The target is a DNA methyltransferase.

Target sequence: MAKRYQIILADPPWCYGSRGARGGKFGELDYSSMTISDMCRMDVESIASPVAHLYMWVTSPFLADCHAVASAWGFKQFIRCEKVWGKVKESGARHGVCGPHGMSDCEFLLLFARGGKTTSMYNGKKRNQYQLEKLPFTGKHSEKPDEFRDMIDHKYVDGLSKLEMFARYSVEGWDVFGNEAPNSITIETKPC

Starting binder: MTEQERHERFARSTLRAFEAFVREMNPELTDEQVAEELRKFVEGQSEGFTRALAEIEARFAAR

The predicted pose of the binder on its target:
Amino acid sequence: MAKRYQIILADPPWCYGSRGARGGKFGELDYSSMTISDMCRMDVESIASPVAHLYMWVTSPFLADCHAVASAWGFKQFIRCEKVWGKVKESGARHGVCGPHGMSDCEFLLLFARGGKTTSMYNGKKRNQYQLEKLPFTGKHSEKPDEFRDMIDHKYVDGLSKLEMFARYSVEGWDVFGNEAPNSITIETKPC
Amino acid sequence: MTEQERHERFARSTLRAFEAFVREMNPELTDEQVAEELRKFVEGQSEGFTRALAEIEARFAAR
Repeated sequence: MAKRYQIILADPPWCYGSRGARGGKFGELDYSSMTISDMCRMDVESIASPVAHLYMWVTSPFLADCHAVASAWGFKQFIRCEKVWGKVKESGARHGVCGPHGMSDCEFLLLFARGGKTTSMYNGKKRNQYQLEKLPFTGKHSEKPDEFRDMIDHKYVDGLSKLEMFARYSVEGWDVFGNEAPNSITIETKPC
Repeated sequence: MTEQERHERFARSTLRAFEAFVREMNPELTDEQVAEELRKFVEGQSEGFTRALAEIEARFAAR
């Protein structure tokens, strides 16, 4: 019997189509770099609660594709762009610059849902509703600021089942699945 | 709601969040400069993003 999760946080290792596929293992999903098709094959729906939220990290090149991944995972309702991470220097003294040479880096944390009345999972506490979070970029590979997980935790009643997909380490209160983590679960792959 | 309607809501919500990011990080930009950054962001995205941009640009022209 597979455990079912009410809250899923995912940081997929987005990769362009055939470029990423050449780096994968023969016949198996390579969780260090995945195409859109590879991600859609993960049977996330079977481990999702009938009423659940999915938080997905997305960078701008993949915004056109992420809805298809969420839908393949059983999350057909887009709720909102929950957060934009505005990457700043560790000093915090200098804010990003957008000029003729380009823009400061950002990443999007999108919220999807499945089932009805998912707002019943909220605890009703006052929370920061401002979408933009300016937080330091530390330079560590793929690492997102821990503050975002804390913000998610703050929204919900106690005792919900929580999974972090593509996790790098264990965190209290969250089961984990990822290439670098001591996995709490197995996620099956749909046939091609 | 249809699949197209869901996608358009997604595009509108995401582009508005990106606009807010651009403005917060670059408070000196004019509306025209913000629109240029949004056009670069939308380039290569779905048609829903193009429609969302047109809505934002219309608001700029009305101010």

All structures and binding effects described here come from computation rather than measurement.

## S13D and E24R

Do S13D and E24R, in the binder's first helix, leave its predicted affinity intact? No, it drops. Neither this mutant nor the starting design can be placed reliably on the target, so no contacts explain the difference. The starting design remains the incumbent, the best so far.

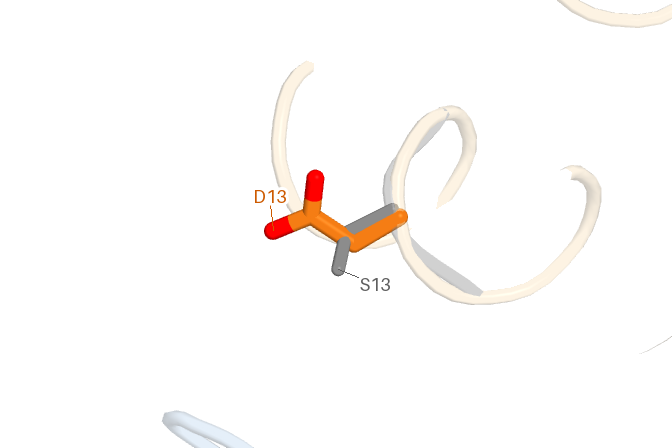
S13D, with the old binder laid onto the new pose and no target residue in range; close-ups show old side chains gray, new ones orange and target residues blue. Only one of the repeated predictions is pictured each time, with dashes for its possible hydrogen bonds; the description keeps to bonds found in a majority of the models.

## E3S

What is the predicted binding outcome of E3S, near the start of that helix? A reduction. Serine removes a negative charge, but with both placements uncertain, the cause is unclear. E3 stays.

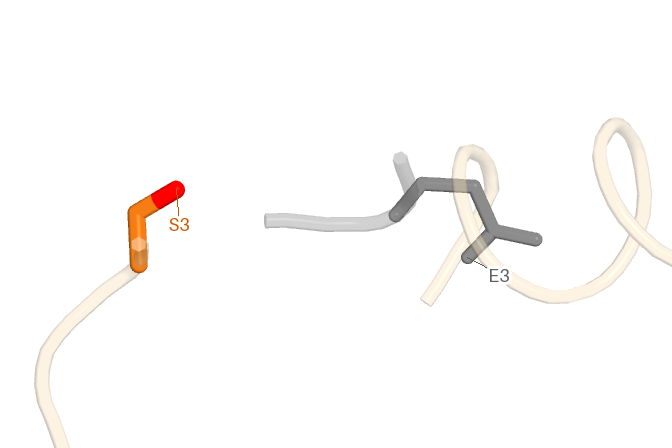
E3S, with the old binder laid onto the new pose and no target residue near enough to draw.

## F10L, F21T and L29F

Would a mutant with F10L, F21T and L29F be a stronger or a weaker candidate? Stronger, the prediction suggests, and a well-defined complex appears.

In the first helix, L10 nestles against the target's H67, F78, L110 and F112, while T21 meets its V84, C106 and L132. In the following loop, F29 rests on target C98. Smaller side chains may let the helix settle onto this largely hydrophobic surface, though no substitution can be credited alone. All three enter the incumbent.

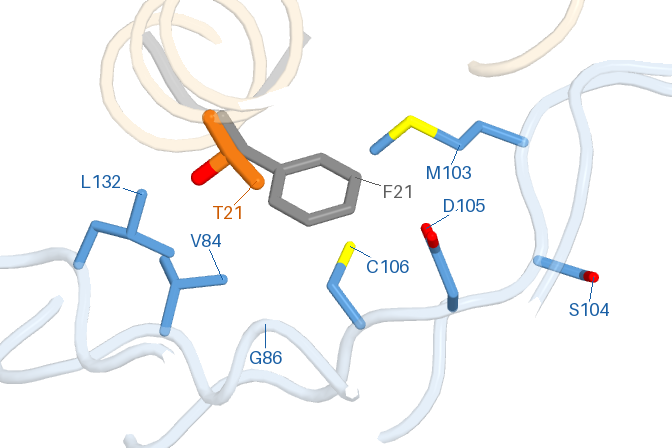
F21T beside target V84, C106 and L132.

## R6E and T14A

Does predicted affinity survive R6E and T14A in the first helix? No, it falls, and the placement becomes uncertain. R6 hydrogen-bonds to the backbone of target K76, and T14 lies against target L63 and F108. Glutamate cannot donate that bond and alanine fills less space, so either could be responsible. Neither is kept.

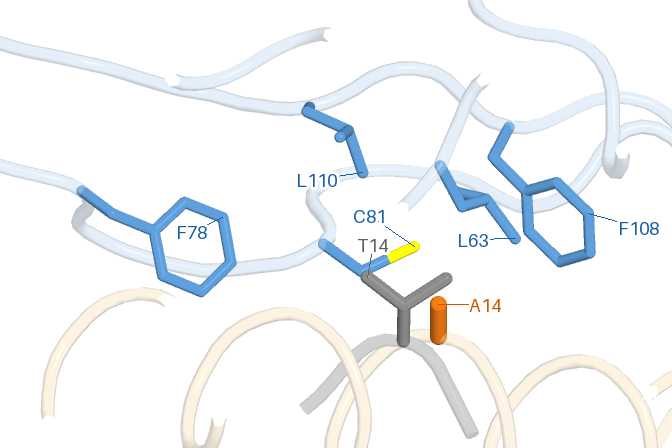
T14A near target L63, F108 and L110.

## L10Y

What does L10Y do to predicted binding? It brings a large reduction, with no dependable binding mode left. The pocket of target H67, F78, L110 and F112 accommodates leucine, but probably has too little room for an aromatic ring and its polar hydroxyl. L10 stays.

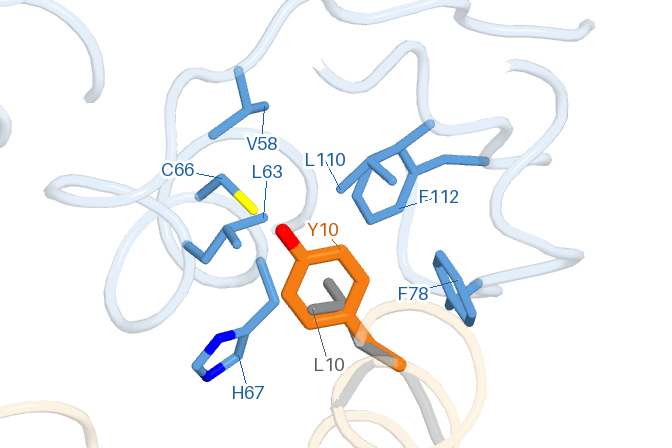
L10Y, laid onto the earlier pose, among target L63, H67, F78, L110 and F112.

## R9H and F49W

Would R9H with F49W make a stronger or a weaker candidate? Neither; the two designs seem about equivalent in the prediction. R9, in the first helix, only grazes target F78 and I79, whereas H9 leans on F78 and hydrogen-bonds to the I79 backbone. In the third helix, W49 meets target L63 just as F49 does. The added contacts bring no net gain, and the incumbent stands.

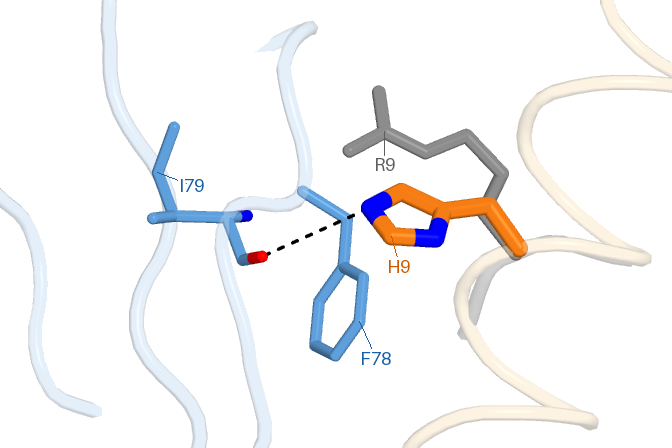
R9H beside target F78 and I79.

## R9Q, T21L and M25E

Do R9Q, T21L and M25E, all in the first helix, preserve predicted affinity? No, it drops, and the arrangement is left in doubt. R9 has little contact to lose. Leucine may crowd T21's site by target V84, C106 and L132, while glutamate puts a charge where M25 lies against target G86, R94 and K134. These effects cannot be separated, and all three substitutions are discarded.

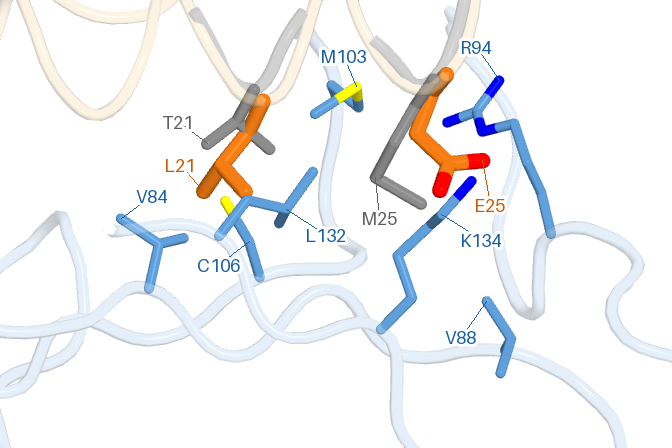
M25E and T21L, laid onto the earlier pose, near target V84, R94, C106, L132 and K134.

## N26D

What is the predicted outcome of N26D, in the loop after the first helix? A reduction, with no clear binding position. N26 hydrogen-bonds to target R94, so aspartate might look like a route to a salt bridge. The contacts do not explain why the neutral amide fares better, but it stays.

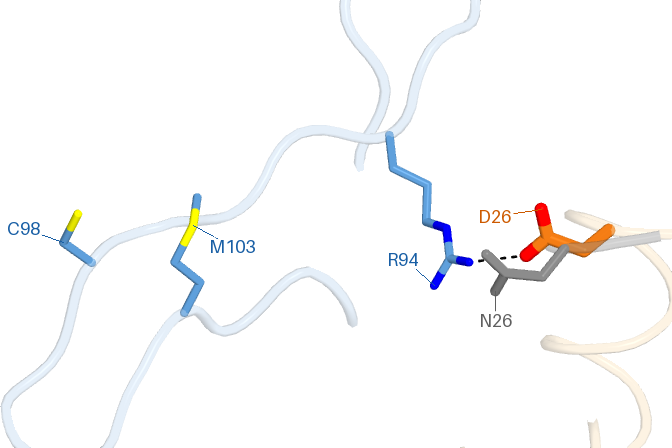
N26D near target R94, C98 and M103.

## H7F

Would H7F, in the first helix, make a stronger or a weaker candidate? Much stronger, by prediction. Both rings lie against A64 and H67 on a target helix. Histidine also hydrogen-bonds to H67, while F7 does so through its backbone. With the partners unchanged, the likely advantage is a more hydrophobic ring covering this patch. F7 joins the incumbent.

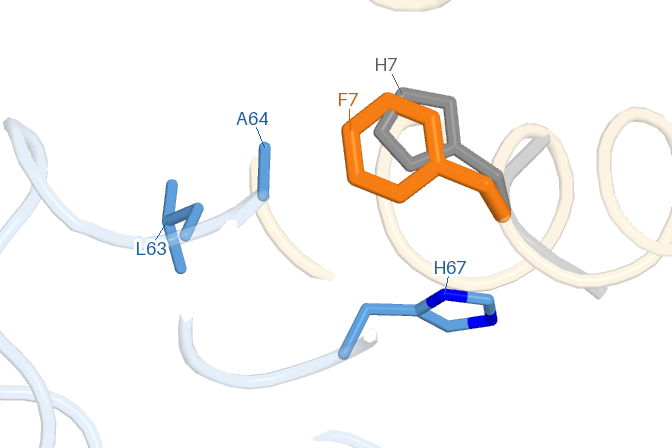
H7F against target L63, A64 and H67.

## Q45S

Does Q45S leave predicted affinity intact? No, it drops sharply, and the complex loses definition. From the loop between the binder's second and third helices, Q45 hydrogen-bonds to the backbone of target S60. Serine can form hydrogen bonds too, but is probably too short to make this one. Q45 stays.

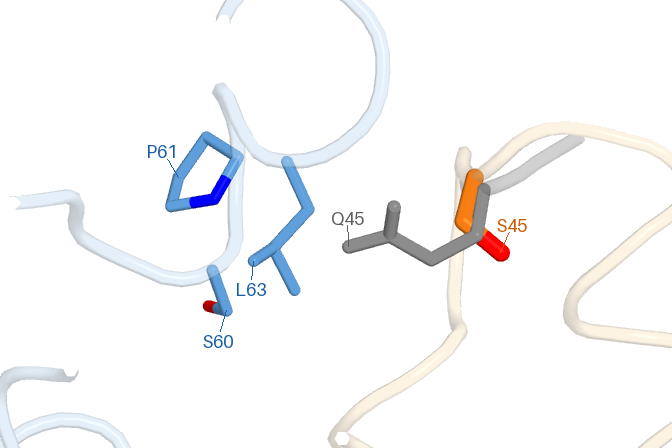
Q45S near target S60, P61 and L63.

## E3R

What is the predicted binding outcome of E3R? A large reduction, leaving no trustworthy placement. The incumbent's E3 touches target H67 and hydrogen-bonds to target S71. Arginine is longer, oppositely charged and a hydrogen-bond donor, so it may be unable to take over that role. E3 is retained.

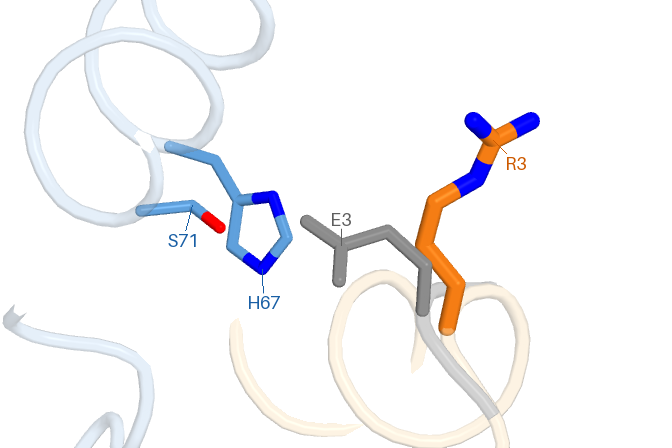
E3R, laid onto the earlier pose, beside target H67 and S71.

## F18M and F41M

Would F18M with F41M be a stronger or a weaker candidate? Far weaker, the model suggests, and its position is unresolved. F18, in the first helix, contacts target M103, C106 and F108; F41, in the second, contacts target S60, L63 and F108. Methionine is hydrophobic but lacks the rigid, flat face that may matter around F108. Both phenylalanines stay.

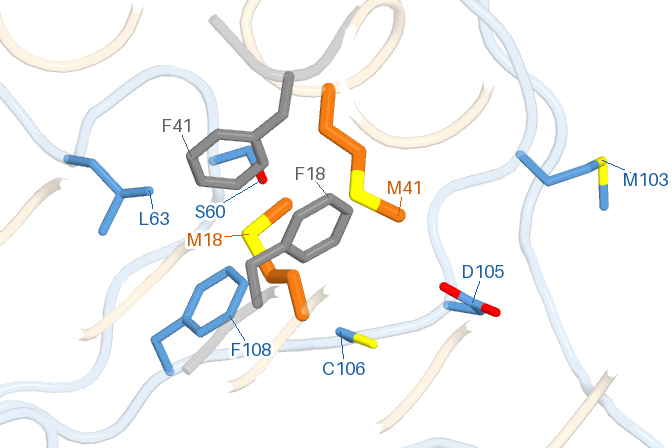
F18M and F41M near target S60, L63, M103, C106 and F108.

## F60M

Does F60M, late in the third helix, leave predicted affinity as it is? No, it actually increases. Neither residue keeps a consistent contact with the target, so the interface offers no explanation; an effect on the binder's own fold is possible. M60 is carried forward.

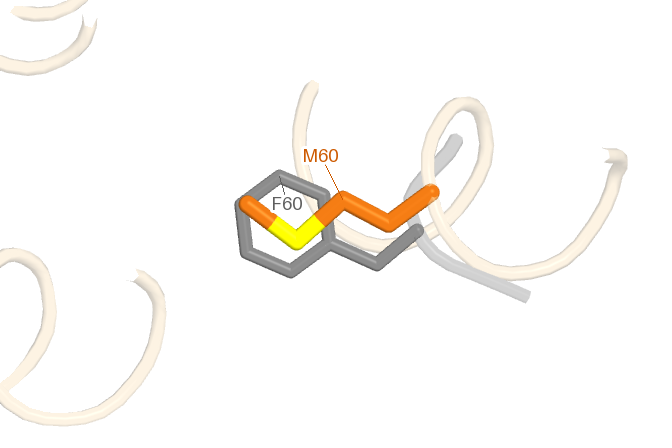
F60M, with no target residue near enough to draw.

## F18I

What happens to predicted binding with F18I? It falls steeply, and the binder has no reliable placement. This time position 18 changes alone. Branched isoleucine probably cannot cover target M103, C106 and F108 as the ring does. Together with the methionine mutant, this suggests that hydrophobicity is not enough here. F18 stays.

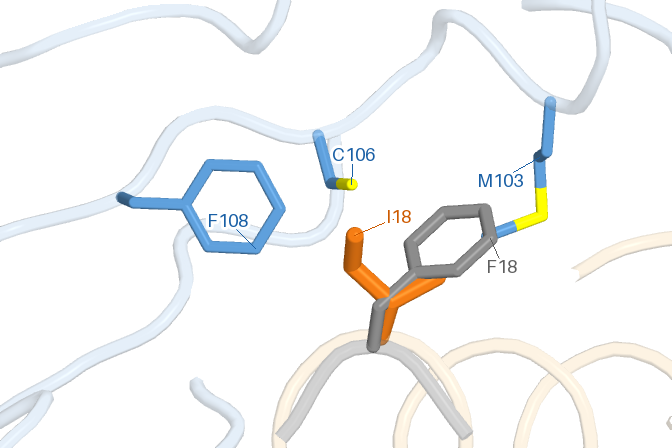
F18I, laid onto the earlier pose, beside target M103, C106 and F108.

## F7N, L10F and T21L

Would F7N, L10F and T21L make a stronger or a weaker candidate? Much weaker, it seems from the prediction, with no settled binding mode. Asparagine removes the ring covering target A64 and H67. Phenylalanine returns bulk to L10's pocket, which now includes target L63, and leucine again enlarges position 21. Any of these could hurt, and none is kept.

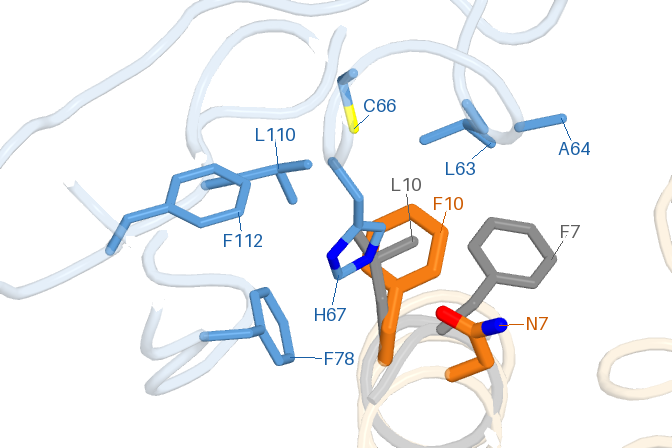
L10F and F7N near target L63, A64, H67, F78, L110 and F112.

## F7Y

Does predicted affinity hold up under F7Y? No, it drops. Y7 still lies against target A64 and H67, but the binder's L10 loses contact with target L63. The added hydroxyl may nudge the helix and loosen the neighboring packing. Like histidine, this more polar ring fares worse than phenylalanine, which stays.

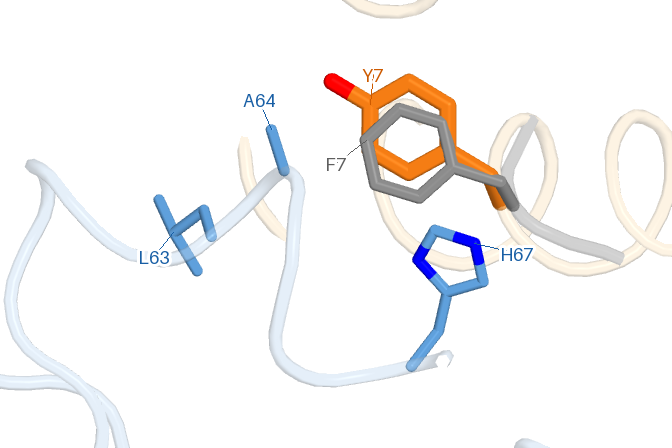
F7Y against target L63, A64 and H67.

## E3K, V22D and F29R

What is the predicted outcome of E3K, V22D and F29R together? A large reduction, with the placement in doubt. Lysine reverses the charge of E3, which now hydrogen-bonds to target H67, echoing E3R. The other substitutions put charges where V22 brushes target M103 and F29 covers target C98, both nonpolar contacts. Their separate costs are unknown, and the incumbent stands.

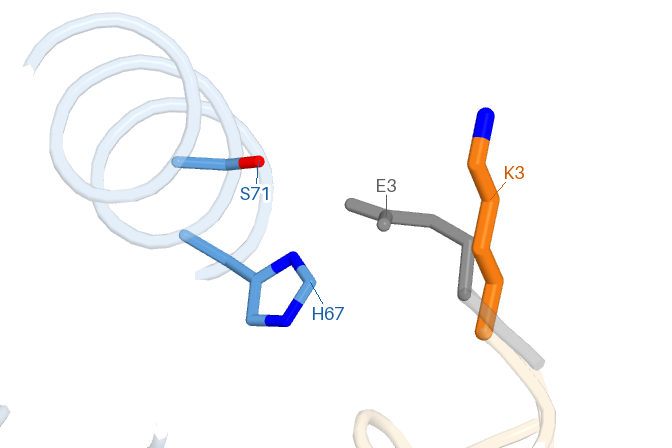
E3K, laid onto the earlier pose, beside target H67 and S71.

## R6N and G48A

Would R6N with G48A be a stronger or a weaker candidate? Stronger, according to the prediction. At this stage R6 simply rests against target K76. N6 hydrogen-bonds to the backbones of target K76 and F78 and lies against Q77 and F78; a short amide plausibly suits this strand edge. Farther along, the binder's E24 gains a hydrogen bond to target Y130 and a salt bridge with K134.

Position 48 makes no lasting target contact before or after, though alanine may steady the third helix. The credit cannot be divided, and both substitutions are kept.

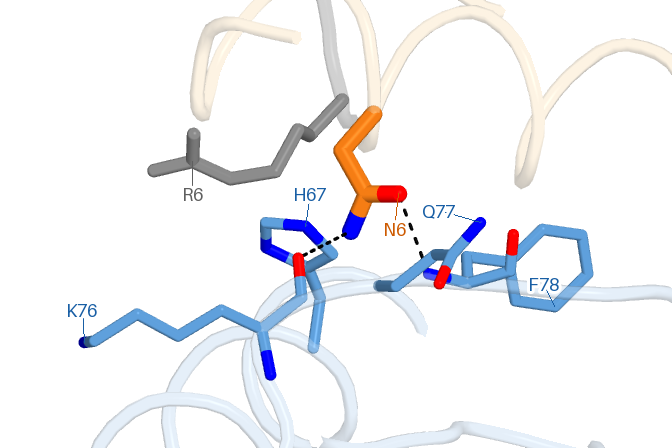
R6N beside target K76, Q77 and F78.

## What the target wants

The best design overall carries R6N, H7F, F10L, F21T, L29F, G48A and F60M. It has a well-defined modelled interface and is predicted to bind far better than the start.

Final binder: MTEQENFERLARSTLRAFEATVREMNPEFTDEQVAEELRKFVEGQSEAFTRALAEIEARMAAR

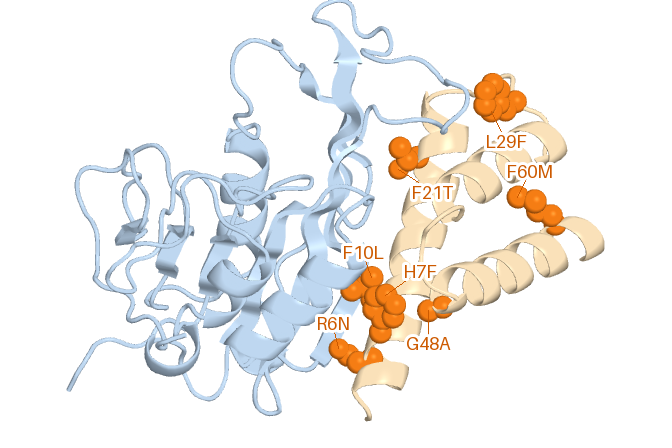
The final complex, with the target pale blue, the binder pale orange and side chains that differ from the start as orange spheres.

The predictions favor a first helix that carries most of the interface through closely fitted hydrophobic side chains. Single substitutions support phenylalanine at binder position 7 over target A64 and H67, leucine at 10 in the pocket by target F78, L110 and F112, and phenylalanine at 18 against target M103, C106 and F108. T14, T21, M25, F29 and F41 extend the binder's packing, though they were changed only in combinations.

Around that core, the predictions favor glutamate at 3 near target H67, asparagine at 26 for target R94, and glutamine at 45 to reach the target's S60 backbone. Asparagine at 6 appears to suit the backbone of target K76 and F78.

They argue against polar rings at 7, aromatic bulk at 10, losing the ring at 18, positive charge at 3, aspartate at 26 and a short side chain at 45. Less certainly, they also disfavor side chains larger than threonine at 21.